# Editing an antibody against a bacterial DUF2283 protein

The antibody Fv studied here covered a patch of a bacterial DUF2283 domain-containing protein where a helix, several strands and their neighbouring loops meet. All structures and binding effects below were computed, and only experiments could confirm them.

Target sequence: MNEITLTIHADEGHGWLYITNEQMVEYGLSKDDFSKFSYYDDEGVYAEEDVDASKVIDAVTNKGISIAFEEIAVEGLSPIRELKRTGS

Starting antibody: VH: QVQLVQSGAEVRKPGASVTVSCKTSGYDITYYPTVWVRQAPGQGLEWMGVISGDGGDTYFAQKFKGRVTLTRDTSTSTVFMELSSLRSDDTAIYYCARPRRKYLKFLKSISLGFWGQGTLVTVSS VL: DIVMTQSPLSLPVTPGEAASISCRSSQSVQIRYGTNLLDWYLQKPGQSPQLLIYLASKRHTGVPHRFSGSGSGTEFTLKISRVEAEDVGVYYCMQSLGPPTFGQGTKVEIK

Predicted starting complex, target first:
């Protein structure tokens, strides 16, 4: 079975699962699928751990693809919190 | 820096109860579960239970249900483990521990990155 | 409960030797999208346990690269490429797919 690597971004209070624009197209997702709790940059979406990350995981696994996770954590608050939000 | 500091050694008779405290610093205990693990002398590690950070829900190994209570005081950043109806085979070092990162429901990982120093509880008649 | 079985239970080593510890689970500890909920811990003499490897193969912060984990499903291996004197202690695997359970431990000591 094919496997992809997705990156978990975390700070001391929160976590996000990153999916690129290209991956969203491949797995049938768009920014409109994500709640106001997620963030985005020019290249993808930081899917919020409680509300939105499962949408990414379901879309990938529904195509029979396994996921390996890599982690990037920062101390204090992440710069992700300064990005634009998805949704609303 | 993250620290978990446990209360001192305890001696009890069979049938009594004991409470071990785990005072934390360097993080907000409402963001992280606290896990309890014990180790009888010369023996391996045994998971006892967990109190969640969000909401304070508890889950216990079947062996300990009905005898263990986990509570917390968020204002003092302290978690308490009470074990009741003590028996001599409850003699062990009791550890509190915290996962390396916040629990993420989609990952389900609970990898214990930070540990207290341990508390010896001796149960003898 | 998922039973974790380690081998060997005792592992005397010469410093500089490689060491290998295996851990077998009574059922798969792999979740539906491929991640293995398997950790390795070291308890040095007189100390609390410390996390070495999480998710079967990821090194915890500060763990030397001589430690590596591998395996999937029901069979897992911890390798120490060149054992040092400070690596002495008891090594435990732990699964967290179900209620957490530990292996019996593998005591590594210098011969």
């Amino acid at each position: 079975m094919n496997e992809i690597t997705l990156t978990i971004h975390a700070d001391e209070g929160h976590g996000w699962l990153y999916i690129t624009n290209e991956q969203m197209v491949e797995y049938g997702l768009s920014k409109d699928d994500f709640s106001k709790f997620s963030y985005y940059d020019d290249e993808g979406v930081y899917a919020e751990e409680d509300v939105d990350a499962s949408k990414v995981i379901d879309a990938v696994t529904n195509k029979g693809i396994s996921i390996a996770f890599e982690e990037i954590a920062v101390e204090g608050l992440s710069p992700i919190r300064e990005l634009k939000r998805t949704g609303s | 820096q993250v620290q978990l500091v446990q209360s001192g050694a305890e001696v009890r008779k069979p049938g009594a109860s004991v409470t071990v405290s785990c005072k934390t610093s360097g993080y907000d205990i409402t963001y992280y579960p606290t896990v309890w693990v014990r180790q009888a002398p010369g023996q391996g590690l045994e998971w006892m239970g967990v109190i969640s950070g969000d909401g304070g829900d508890t889950y216990f190994a079947q062996k300990f249900k009905g005898r263990v209570t986990l509570t917390r005081d968020t204002s003092t950043s302290t978690v308490f483990m009470e074990l009741s109806s003590l028996r001599s085979d409850d003699t062990a070092i009791y550890y509190c521990a915290r996962p390396r990162r916040k629990y993420l429901k989609f990952l389900k990982s609970i990898s214990l990155g930070f540990w207290g120093q341990g508390t010896l509880v001796t149960v003898s008649s | 409960d998922i039973v974790m079985t380690q081998s060997p239970l005792s592992l005397p080593v010469t410093p500089g030797e490689a060491a290998s510890i295996s851990c077998r689970s009574s059922q798969s500890v792999q979740i539906r999208y491929g991640t293995n909920l398997l950790d390795w811990y070291l308890q040095k003499p007189g100390q609390s346990p410390q996390l070495l490897i999480y998710l079967a193969s990821k090194r915890h912060t500060g763990v030397p690269h001589r430690f590596s984990g591998s395996g999937s499903g029901t069979e897992f291996t911890l390798k120490i490429s060149r054992v040092e004197a400070e690596d002495v202690g008891v090594y435990y695997c732990m699964q967290s797919l179900g209620p957490p359970t530990f292996g019996q431990g593998t005591k590594v000591e210098i011969k």

On the target, the helix supplied A53, I57, D58 and T61, the strands included I8, A10, H14, I67, F69 and E71, and the loops held E12, G13, E49 and D50. Numbering runs sequentially along each chain and follows no antibody scheme. Each trial was compared with the best design so far, the incumbent.

Trial 1. Heavy-chain Y31M and light-chain R32M put methionine into the first CDR loop of each chain. The starting antibody had no reliable placement on the target, so neither old residue had known partners. The variant was a poorer predicted binder. Its placement was also uncertain, leaving the decline unexplained.

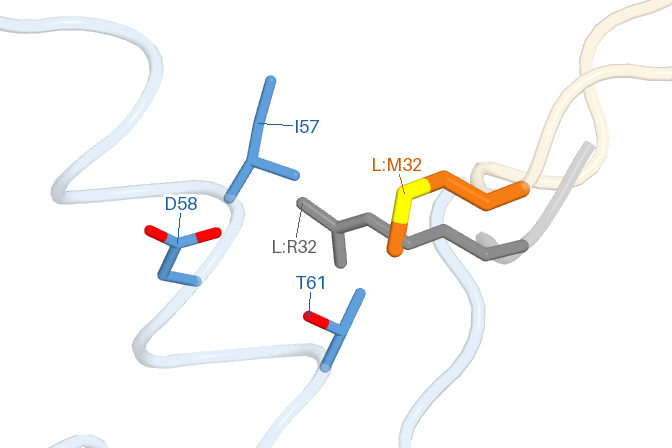
Light-chain R32M near target I57, D58 and T61, with the old side chain gray, the new one orange and target residues blue. In every panel, a dashed line is a polar contact in that particular model; the text counts only contacts that most of the models share.

Trial 2. Heavy-chain L104R added a charge to CDR-H3, while light-chain Y33F removed a hydroxyl from CDR-L1. Again, the old contacts were unknown. The pair was predicted to be damaging, and no trustworthy pose emerged to show why.

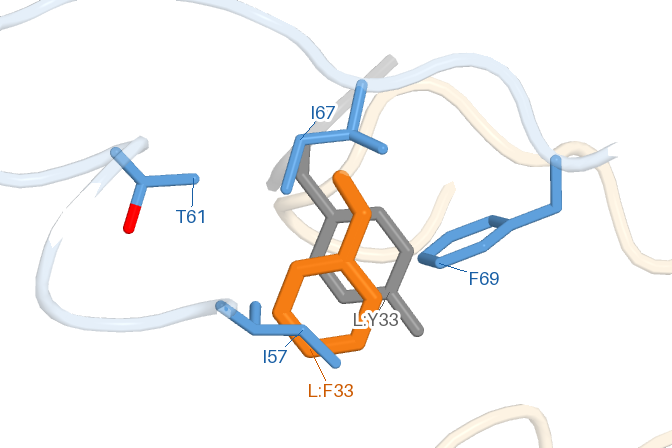
Light-chain Y33F near target I57, T61, I67 and F69.

Trial 3. Heavy-chain L104Y and light-chain R32H replaced two residues of the still unplaced starting antibody. This variant was expected to be a stronger binder and became the incumbent. In the pose that now emerged, heavy-chain Y104 packed against target I8, A10 and E49 and hydrogen-bonded to E71, while light-chain H32 grazed target I57. Tyrosine probably suited this mixed surface by offering both a broad ring and a polar tip, though either edit could have contributed.

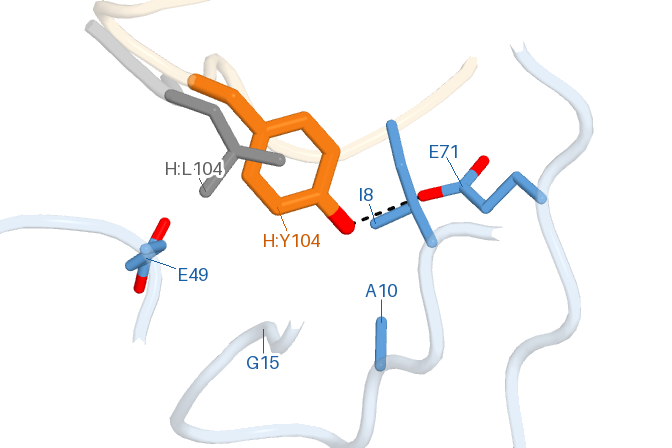
Heavy-chain L104Y among target I8, A10, E49 and E71.

Trial 4. Heavy-chain K102R/Y104L changed a lysine that brushed target D11, G13 and H14, and undid the new tyrosine. The combination was predicted to be tolerated, with no clear gain, so the incumbent stayed. Heavy-chain R102 lay against target G13 and H14 and formed a salt bridge with E49. Heavy-chain L104 retained target I8 and E49 but lost A10 and E71. A gain at one position may have offset a loss at the other.

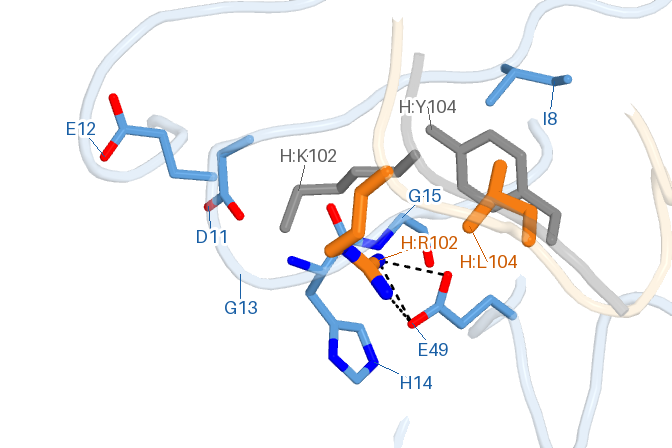
Heavy-chain K102R/Y104L near target I8, G13, H14 and E49.

Trial 5. Heavy-chain R100L/Y104L replaced two partners of target E71: a salt-bridging arginine and the hydrogen-bonding tyrosine. The result was a poorer predicted binder with no dependable pose. Losing both polar links at once may have loosened CDR-H3.

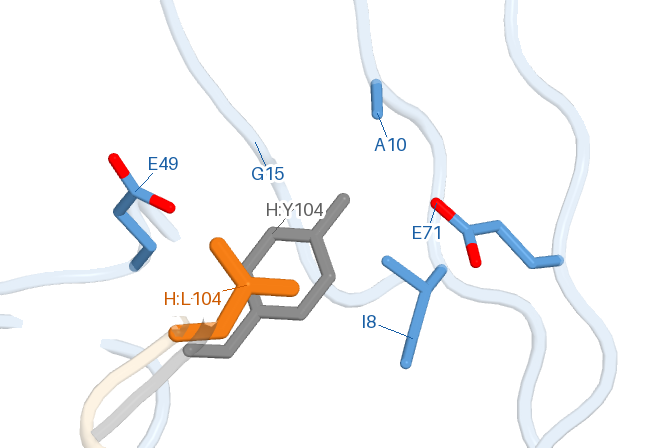
Heavy-chain Y104L beside target I8, A10, E49 and E71.

Trial 6. Heavy-chain K102R replaced the lysine skimming target D11, G13 and H14, this time alongside light-chain Q30R, at a position without steady contact. These edits were predicted to be advantageous and were carried forward. Heavy-chain R102 packed on target H14 and bridged to E49, and heavy-chain L107 gained contact with target I8. Light-chain R30 made no lasting contact. Arginine's long reach and broad charged group plausibly served E49 better than lysine had, though that edit was not tested alone.

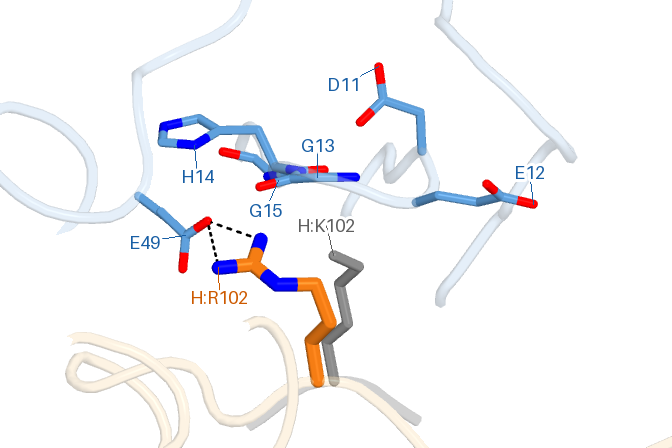
Heavy-chain K102R near target G13, H14 and E49.

Trial 7. Heavy-chain S52K and light-chain L97F enlarged two residues that had no steady hold on the target. The variant was expected to be a weaker binder. Neither new side chain found a partner, yet contacts vanished elsewhere: heavy-chain R101 with target E71, heavy-chain L107 with target I8, and light-chain Y33 with target I67. This suggested an indirect shift of the loops.

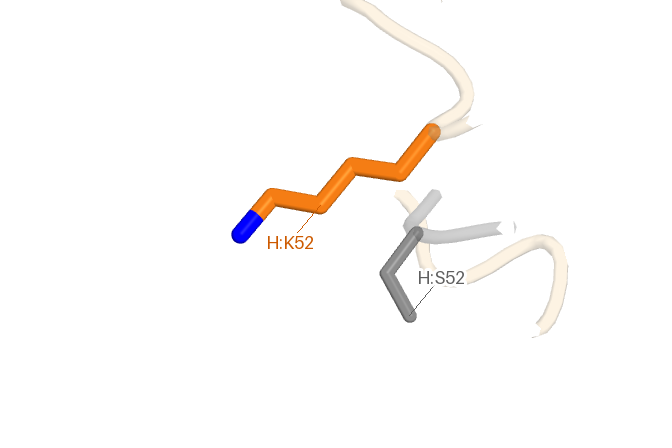
Heavy-chain S52K, with no target residue close enough to draw.

Trial 8. Heavy-chain Y31K/R100L came with light-chain I31V. The tyrosine had rested on target E12 and G13, while the other two residues had no steady contact in this incumbent. A better predicted binder resulted, and all three edits were kept. Heavy-chain K31 hydrogen-bonded to the backbone of target E12, and the other new residues stayed out of contact. Heavy-chain R101 lost target E71, and heavy-chain R102 lost target H14. A flexible, positive donor may have suited the acidic loop, but the credit could not be divided.

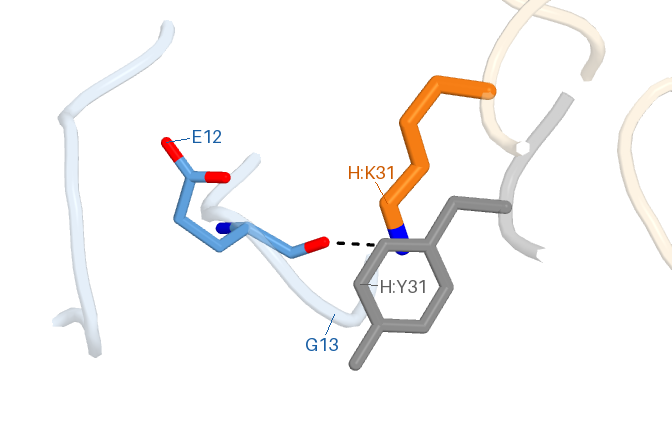
Heavy-chain Y31K beside target E12 and G13.

Trial 9. Heavy-chain Y104F/F106E altered two aromatic residues. The tyrosine had packed on target I8, E49 and E71, hydrogen-bonding to the last, and the phenylalanine had touched target I8, E49, A53, I57 and F69. The pair was predicted to be severely damaging, and the pose became unreliable. Besides removing a hydroxyl, the edits probably forced a negative charge into a largely nonpolar patch beside target E49.

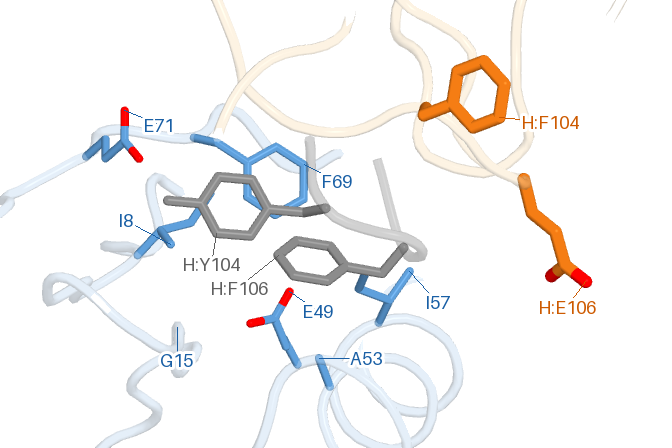
Heavy-chain Y104F/F106E laid onto the incumbent's pose, near target I8, E49, I57, F69 and E71.

Trial 10. Heavy-chain K31Y/G113E was combined with light-chain H32R. The lysine had bonded to the target E12 backbone, the glycine had no steady partner, and the histidine had packed on target I57. The variant was expected to be a much weaker binder. Heavy-chain Y31 only grazed target E12 and G13, heavy-chain E113 made no stable contact, and light-chain R32 formed a salt bridge with target D58. That bridge apparently could not repay what the edits cost.

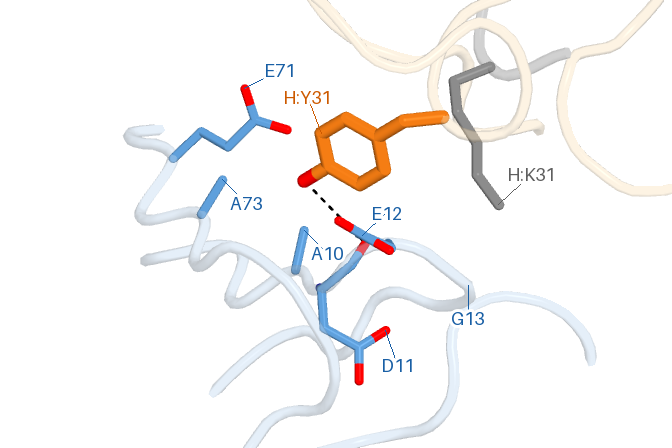
Heavy-chain K31Y near target D11, E12 and G13.

Trial 11. Heavy-chain R102W/Y104M and light-chain H32L replaced, respectively, the salt bridge to target E49, the ring spanning target I8, E49 and E71, and a contact with target I57. This was a far poorer predicted binder, with no credible placement. All three replacements were largely nonpolar, which likely left the target's glutamates without partners.

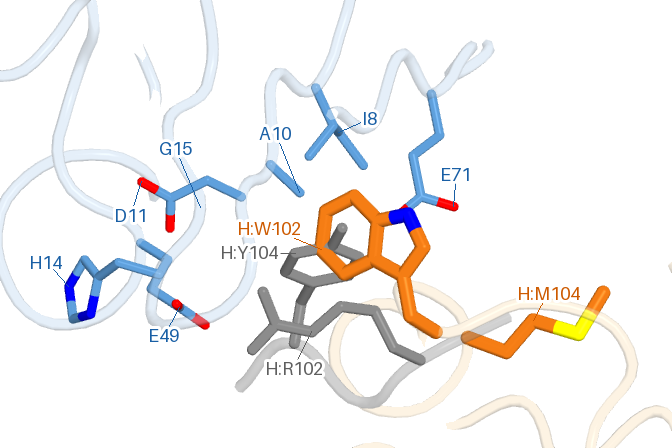
Heavy-chain R102W/Y104M laid onto the incumbent's pose, near target I8, H14, E49 and E71.

Trial 12. Heavy-chain F106L shrank the ring lying among target I8, E49, A53, I57 and F69. Light-chain Y33V shrank another, which packed on target I57, I67 and F69 while its backbone hydrogen-bonded to that of I67. Together they were predicted to be highly damaging, and no convincing pose remained. Hydrophobicity alone seemed insufficient, perhaps because smaller side chains could not fill the space.

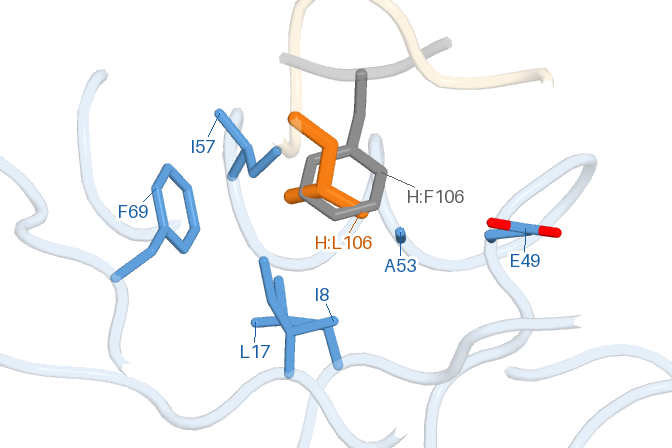
Heavy-chain F106L among target I8, A53, I57 and F69.

Trial 13. Heavy-chain Y103R/Y104M/L107P changed a tyrosine grazing target E49, the tyrosine spanning target I8, E49 and E71, and a leucine against target F69. The outcome was a poorer predicted binder. Heavy-chain R103 bridged to target D50, heavy-chain P107 retained target F69, and other arginines gained contacts. However, heavy-chain M104 only brushed target I8 and E49, heavy-chain F106 lost both, and heavy-chain K31 lost its hydrogen bond. Weakened central packing probably outweighed the new links.

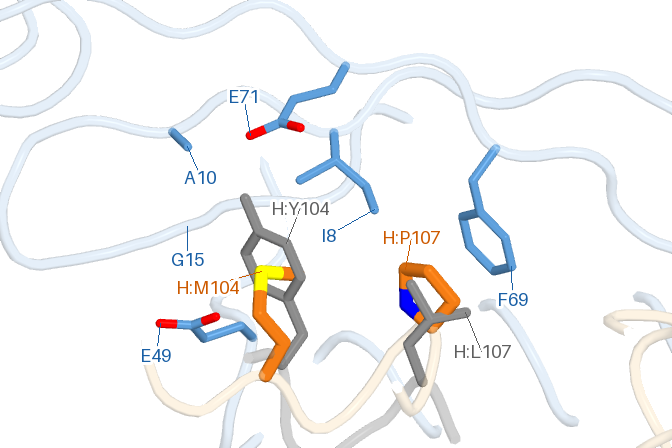
Heavy-chain Y104M/L107P near target I8, E49, F69 and E71.

Trial 14. Heavy-chain S52K/G53A and light-chain L97F changed three residues lacking steady target contacts. The variant was expected to be a stronger binder and took over as incumbent. None of the new residues engaged the target, so contacts did not explain the gain. Alanine may have restrained CDR-H2, but the incumbent had also changed since trial 7 tested the other two edits, so G53A was not isolated.

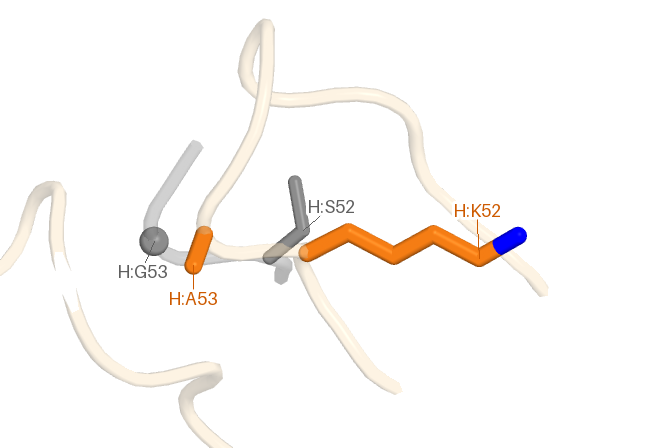
Heavy-chain S52K/G53A, with no target residue within drawing range.

Trial 15. Heavy-chain Y103A/Y104V and light-chain Y33F replaced three tyrosines. The first had skimmed target E49, the second had packed on target I8, E49 and E71, and the third had met target I57, I67 and F69. A much poorer predicted binder resulted, without a reliable pose. Stripping two rings from CDR-H3 was a likely cause, although light-chain Y33F had also featured in the decline in trial 2.

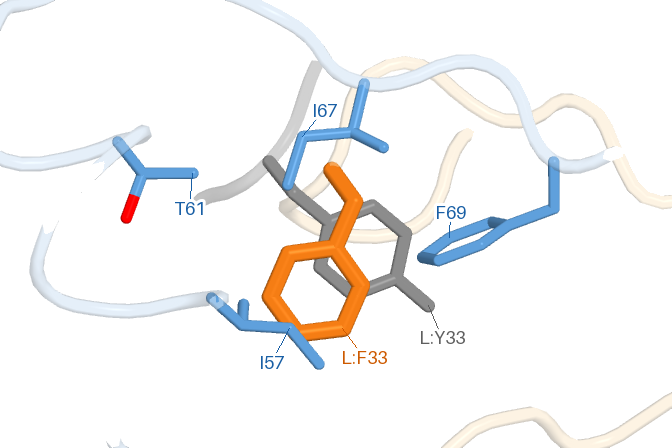
Light-chain Y33F beside target I57, T61, I67 and F69.

Trial 16. Heavy-chain K31Y replaced the donor to the target E12 backbone, and light-chain H32R replaced a histidine lightly touching target I57, D58 and T61. These reversions were predicted to be strongly damaging, echoing trial 10 without its heavy-chain G113E. Yet heavy-chain Y31 packed on and hydrogen-bonded to target E12, while light-chain R32 packed on target I57 and bridged to D58. These favorable-looking contacts left the loss unexplained.

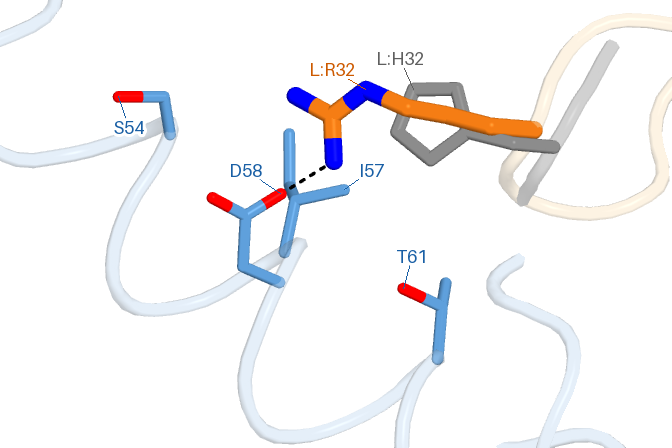
Light-chain H32R near target I57, D58 and T61.

The best design came from trial 14 and carried heavy-chain Y31K/S52K/G53A/R100L/K102R/L104Y and light-chain Q30R/I31V/R32H/L97F. It was a far better predicted binder than the start, although its interface was modelled with only moderate confidence.

Final antibody: VH: QVQLVQSGAEVRKPGASVTVSCKTSGYDITKYPTVWVRQAPGQGLEWMGVIKADGGDTYFAQKFKGRVTLTRDTSTSTVFMELSSLRSDDTAIYYCARPLRRYYKFLKSISLGFWGQGTLVTVSS VL: DIVMTQSPLSLPVTPGEAASISCRSSQSVRVHYGTNLLDWYLQKPGQSPQLLIYLASKRHTGVPHRFSGSGSGTEFTLKISRVEAEDVGVYYCMQSFGPPTFGQGTKVEIK

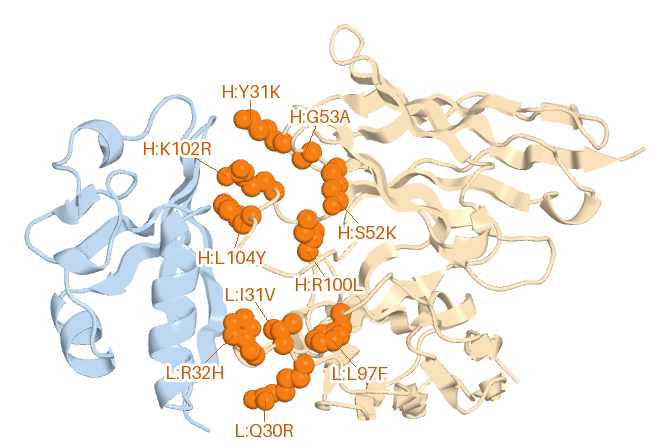
The final complex, with the target pale blue, the antibody pale orange and side chains differing from the start as orange spheres.

For this target, the predictions favored aromatic packing bordered by polar anchors. Heavy-chain F106 and light-chain Y33 covered the nonpolar patch formed by target I8, A53, I57, I67 and F69, helped by heavy-chain L107 and by the light-chain Y33 backbone bond to target I67. Tyrosine was favored at heavy-chain 104, where the target's nonpolar I8 meets its acidic E49 and E71. Around these rings, the predictions favored arginine at heavy-chain 102 for target E49, lysine at heavy-chain 31 for the target E12 backbone, and histidine at light-chain 32.

They disfavored shrinking the central rings, putting an acid among them, or trading the polar anchors for nonpolar side chains. New salt bridges to target D50 or D58 appeared only in poorer predicted binders. Because every trial combined edits, these preferences for individual positions remain inferences.